The target is the response regulator receiver domain-containing protein from Methylovirgula ligni.

Target sequence: MTFKRLVPVILVVEDEALVRFAAVGMLEDAGFRMIEAANSDEALELLAADSDVQLLFTDVNTPGTINGFALARQVRDRWPQIGIMIASGKQVPQNEKLPAGYRFEQKPYSPAAIVRHARELTSGWRGPAPGTLHLAF

Starting nanobody, numbered sequentially along the chain: QVQLQESGGGLVQAGGSLRLSCAASGTDDIILVMGWYRQAPGKEREFVATISINGNTKYADSVKGRFTISRDNAKNTVYLQMNSLKPEDTAVYYCAVVLGRGFGLVYWGQGTQVTVSS

All structures and effects on binding described here were predicted by computer, not measured in a laboratory.

## Mutant 1: positions 96, 98, 100 and 104

Predicted affinity following Ala96→Thr + Val98→Phe + Gly100→Lys + Gly104→Ser turned out far lower. In the binder's CDR3, Val98 had rested against target Leu18, Val19 and Ala22, while the other three residues only grazed the target. The mutant could not be docked reliably. Crowding by Phe98 was plausible, but no single mutation could be blamed.

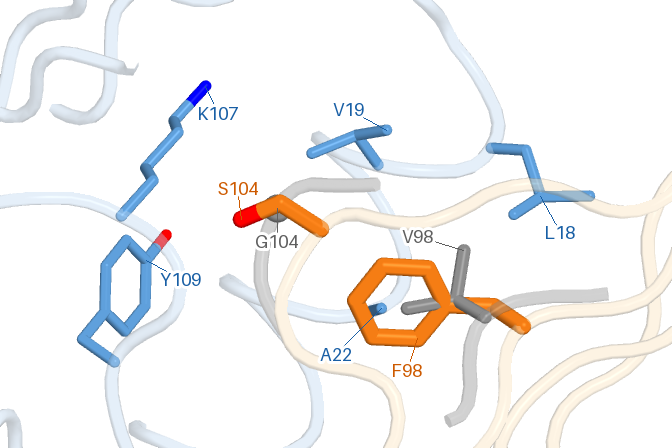
Val98→Phe and Gly104→Ser near target Leu18, Val19, Ala22, Lys107 and Tyr109, with old side chains gray, new ones orange and target residues blue. Each close-up shows one of several predicted models, with close polar atoms joined by dashes; the text goes by what most predictions agree on, which may be fewer bonds.

## Mutant 2: positions 32, 50, 100 and 102

Modelled binding with Leu32→Glu + Thr50→Arg + Gly100→Val + Gly102→Arg worsened sharply. In CDR2, Thr50 had lain against target Phe21. Arg50 also reached Leu18, while binder Lys58 lost its hold on Phe21. Val100 and Arg102 made closer contact with target Pro111 and Pro108, respectively, and Glu32 only brushed Ala22. Placing charges beside nonpolar surface may have outweighed the added packing.

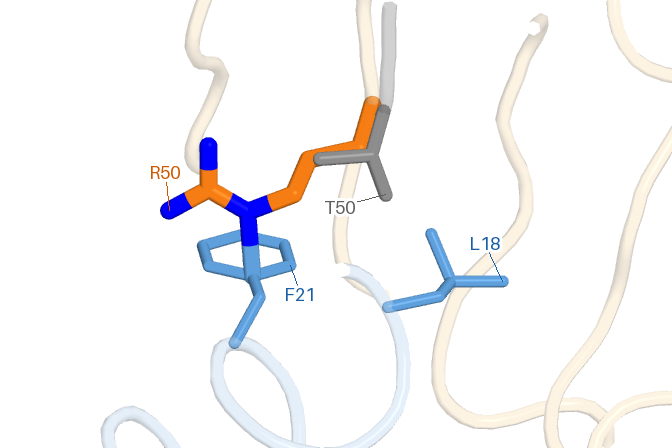
Thr50→Arg beside target Leu18 and Phe21.

## Mutant 3: position 33

The binder was changed by Val33→His in CDR1. What followed was a large predicted impairment of binding. Both side chains touched target Leu18, Phe21 and Ala22, but the hydrogen bond from binder Asn54 to target Asp29 disappeared. The larger, polar imidazole probably fitted this hydrophobic patch less well than valine.

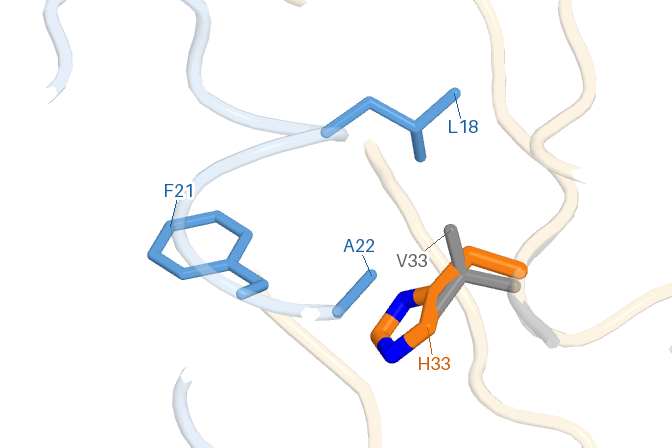
Val33→His with target Leu18, Phe21 and Ala22.

## Mutant 4: position 57

Computed affinity following Thr57→Ser was essentially unchanged. Either CDR2 residue only skimmed target Phe21, so the missing methyl group apparently mattered little. The starting nanobody remained the working design.

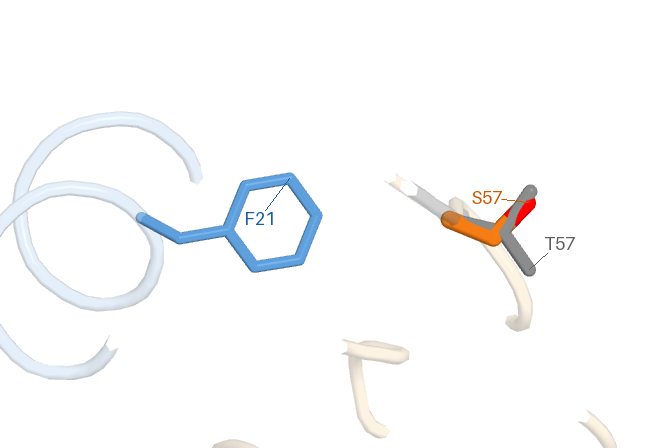
Thr57→Ser near target Phe21.

## Mutant 5: position 97

Predicted binding with Val97→Phe worsened. This CDR3 position had only marginal contact with target Leu18 before and after, so the contacts did not explain the loss.

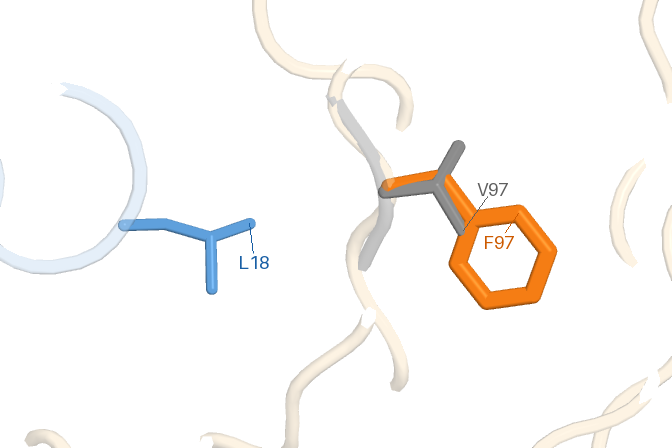
Val97→Phe near target Leu18.

## Mutant 6: position 32

The binder was changed by Leu32→Tyr, and the predicted result was enhanced binding. Leu32 in CDR1 had made no lasting contact. Tyrosine packed against target Ala22 and hydrogen-bonded to the backbone of Met26, although binder Phe103 lost contact with Ala23. A ring ending in a hydroxyl seemed to offer both the reach and the polar tip to engage this helix. The mutant became the working design.

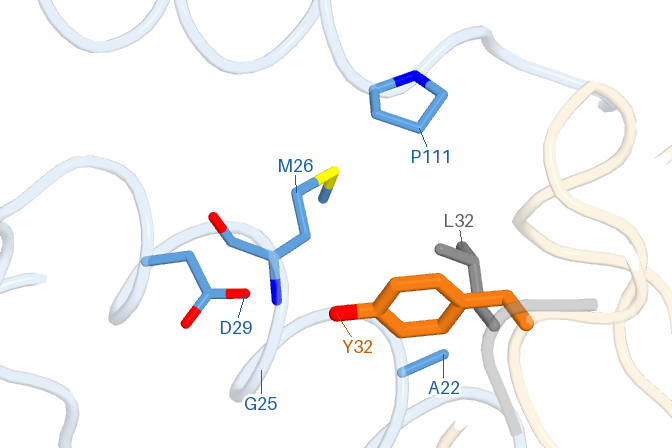
Leu32→Tyr among target Ala22, Gly25, Met26, Asp29 and Pro111.

## Mutant 7: position 56

Modelled affinity following Asn56→Arg turned out about the same. Asn56 in CDR2 had hardly reached target Phe21, whereas arginine lay against it and formed salt bridges with Glu28 and Asp29. Binder Val98 meanwhile lost contact with target Ala22. Exposed salt bridges often barely repay the cost of shedding water, which may have applied here. The mutation was not kept.

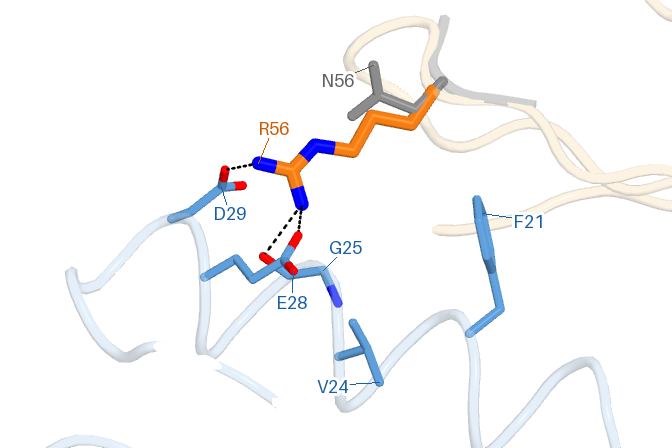
Asn56→Arg with target Phe21, Glu28 and Asp29.

## Mutant 8: positions 57, 96, 97 and 102

Predicted binding with Thr57→Tyr + Ala96→Phe + Val97→Ala + Gly102→Gln deteriorated greatly. The original residues had only grazed the target: Thr57 at Phe21, Ala96 and Val97 at Leu18, and Gly102 at Pro108 and Tyr109. No dependable bound structure emerged, leaving the cause open. Slight contact evidently did not guarantee that these positions could be changed freely together.

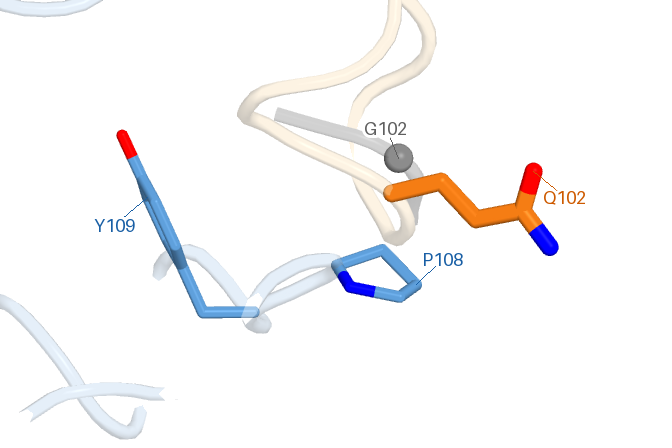
Gly102→Gln near target Pro108 and Tyr109.

## Mutant 9: position 101

The binder was changed by Arg101→Gln in CDR3, with no net effect on computed binding. Arginine had brushed target Pro108 and Tyr109, and glutamine brushed Tyr109, Ser110 and Pro111. The positive charge appeared dispensable, and the working design stayed as it was.

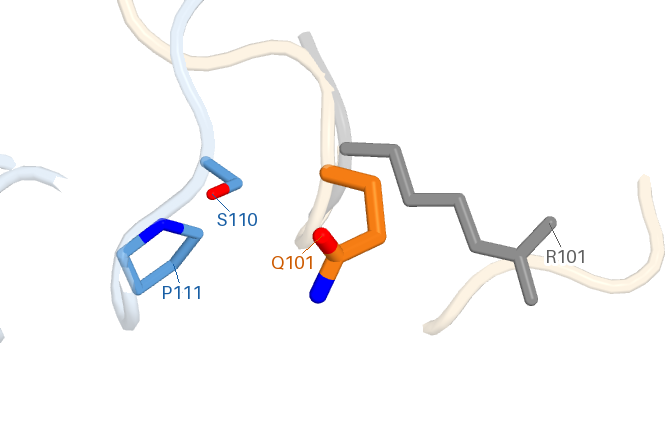
Arg101→Gln near target Ser110 and Pro111.

## Mutant 10: position 58

Predicted affinity following Lys58→Arg was about level. Both CDR2 side chains leaned on target Phe21, formed a salt bridge with Glu36 and sat close to the like charge of Arg20. The two long, basic residues seemed interchangeable, and lysine stayed in the working design.

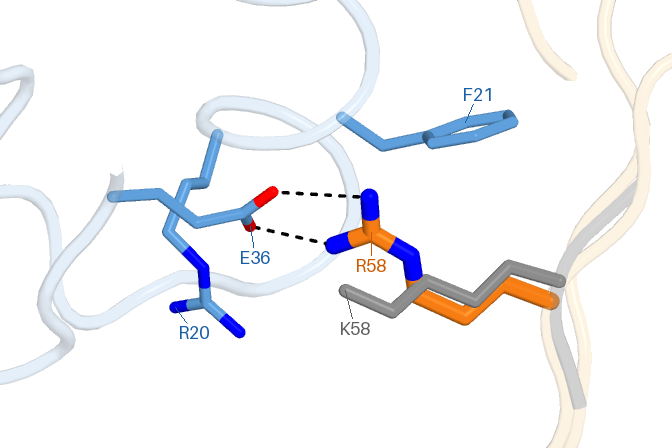
Lys58→Arg with target Arg20, Phe21 and Glu36.

## Mutant 11: positions 50, 97, 102 and 103

Modelled binding with Thr50→His + Val97→Phe + Gly102→Glu + Phe103→Trp worsened severely. Phe103 had packed against target Ala22, Met26, Tyr109 and Pro111, with a backbone-to-backbone hydrogen bond to Tyr109. Tryptophan added Ala23, Phe57 and Ile114 but lost that bond. His50 added target Ala17 to threonine's Leu18 and Phe21, while Phe97 and Glu102 remained peripheral.

In the framework, binder Tyr37 stopped packing against target Glu16, and binder Phe47 against Ala17. The bulkier residues may have shifted the nanobody, though Val97→Phe had already been unfavorable alone.

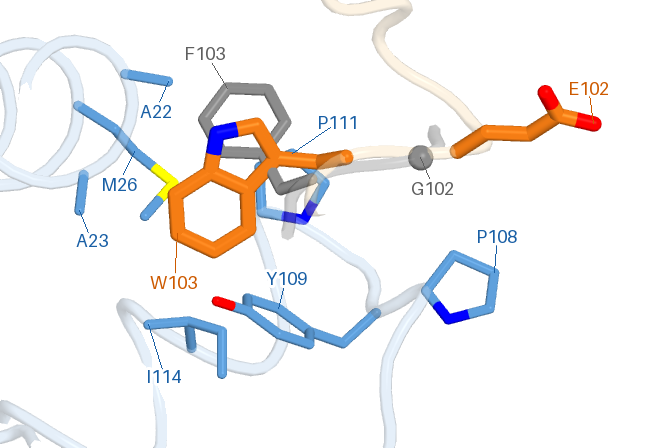
Phe103→Trp and Gly102→Glu with target Ala22, Ala23, Met26, Pro108, Tyr109, Pro111 and Ile114.

## Mutant 12: position 32

The binder was changed by Tyr32→Lys. What followed was weaker predicted binding. Lysine made no persistent contact, giving up tyrosine's packing on target Ala22 and its hydrogen bond to the Met26 backbone. Binder Phe103 regained target Ala23, but Val106 lost Leu18. A long, flexible side chain apparently could not replace the ring and hydroxyl.

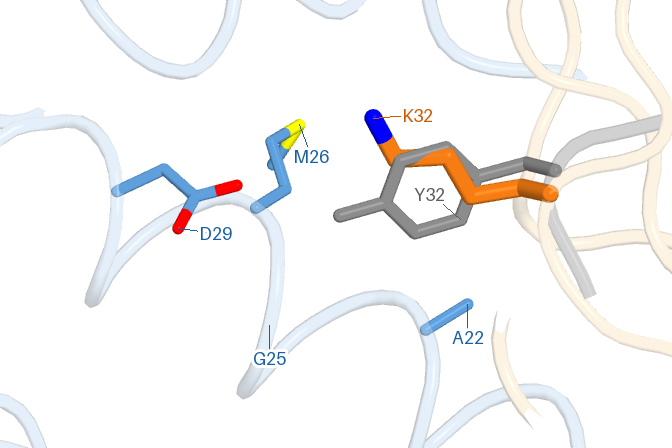
Tyr32→Lys near target Ala22, Gly25, Met26 and Asp29.

## Mutant 13: position 105

Computed affinity following Leu105→Thr turned out lower. Leucine in CDR3 had covered target Pro108, which the shorter, more polar threonine scarcely reached. Lost hydrophobic packing was the likely cause.

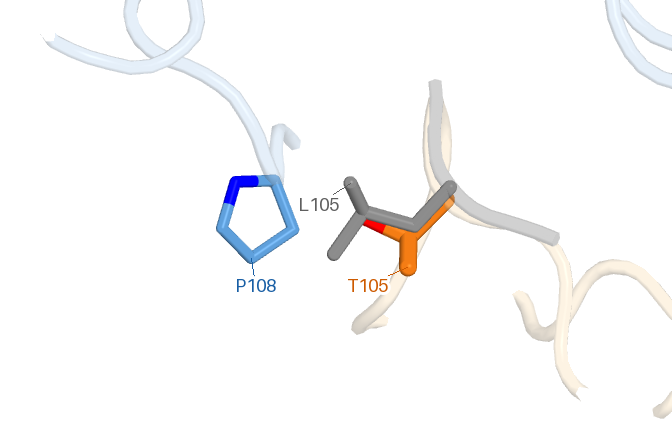
Leu105→Thr beside target Pro108.

## Mutant 14: positions 58, 100, 101 and 103

Predicted binding with Lys58→Arg + Gly100→Leu + Arg101→Gln + Phe103→Leu improved. Leu100 packed against target Pro111, which glycine had only grazed. Leu103 gave up Ala22 but kept Met26, Tyr109, Pro111 and the backbone hydrogen bond. Arg58 retained lysine's contacts and Gln101 stayed peripheral. Elsewhere, binder Val98 lost target Ala22 and Val106 lost Leu18.

The mutations at 58 and 101 had each been neutral alone, which pointed toward the two leucines, although neither was tested separately. All four mutations joined Tyr32 in the working design.

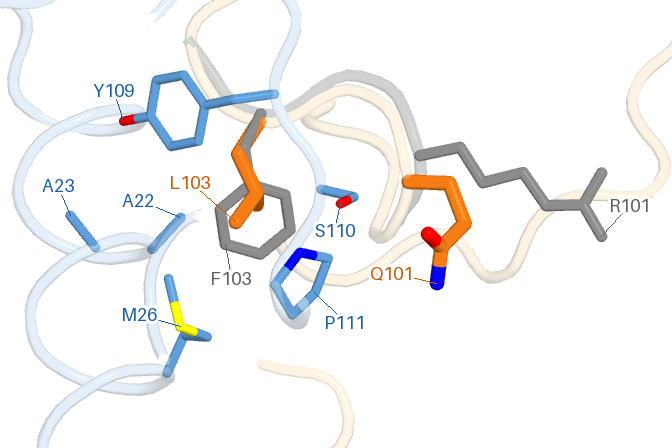
Phe103→Leu and Arg101→Gln with target Ala22, Ala23, Met26, Tyr109, Ser110 and Pro111.

## Mutant 15: positions 54, 97, 100 and 104

The binder was changed by Asn54→Asp + Val97→Ile + Leu100→Ile + Gly104→Arg. What followed was a steep fall in predicted binding. Asp54 put a negative charge near target Asp29, which asparagine had by then only brushed. Arg104 pressed against target Val19 and the positively charged Lys107, where glycine had made slight contact. Ile100 largely lost Pro111, Ile97 still hardly met Leu18, and binder Leu103 lost its backbone bond to Tyr109. Repulsion and a displaced CDR3 may both have contributed.

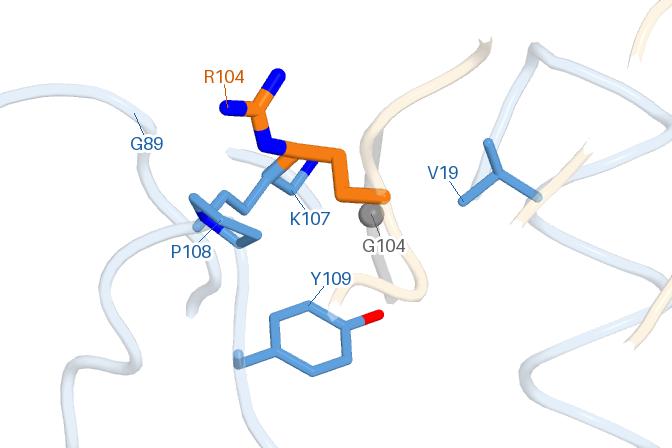
Gly104→Arg among target Val19, Gly89, Lys107, Pro108 and Tyr109.

## The resulting design

Mutant 14 was the best overall, with a confidently modelled interface and far better predicted binding than the start. It carried Leu32→Tyr + Lys58→Arg + Gly100→Leu + Arg101→Gln + Phe103→Leu.

Final sequence: QVQLQESGGGLVQAGGSLRLSCAASGTDDIIYVMGWYRQAPGKEREFVATISINGNTRYADSVKGRFTISRDNAKNTVYLQMNSLKPEDTAVYYCAVVLLQGLGLVYWGQGTQVTVSS

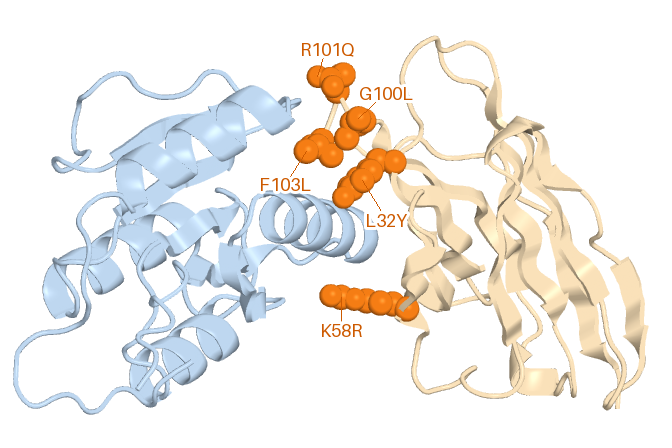
The whole final complex, with the target pale blue, the binder pale orange and side chains that differ from the start as orange spheres.

## What the target wants

The predictions favored compact side chains against the target helix carrying Leu18, Phe21 and Ala22, supplied by binder Val33, Thr50, Ser52 and Val98. Tyr32 extended this surface to Met26 and bonded to its backbone. Framework Tyr37 hydrogen-bonded to target Glu16 and the Leu18 backbone, flanked by Phe47 on Ala17 and Leu18 and by Val106 on Glu16. Either lysine or arginine served at binder position 58, pairing with target Glu36.

Along the target's Pro108 to Pro111 stretch, the predictions favored leucines at binder positions 100, 103 and 105, with the backbone bond from 103 to Tyr109 intact.

They disfavored His33, Phe97, Lys32 and Thr105 individually. Bulky residues at 50 and 98, tryptophan at 103, replacements for Gly102 or Gly104, and like charges facing target Asp29 or Lys107 also warranted caution, though they appeared only in combinations. Extra contacts or salt bridges were no assurance of better predicted binding.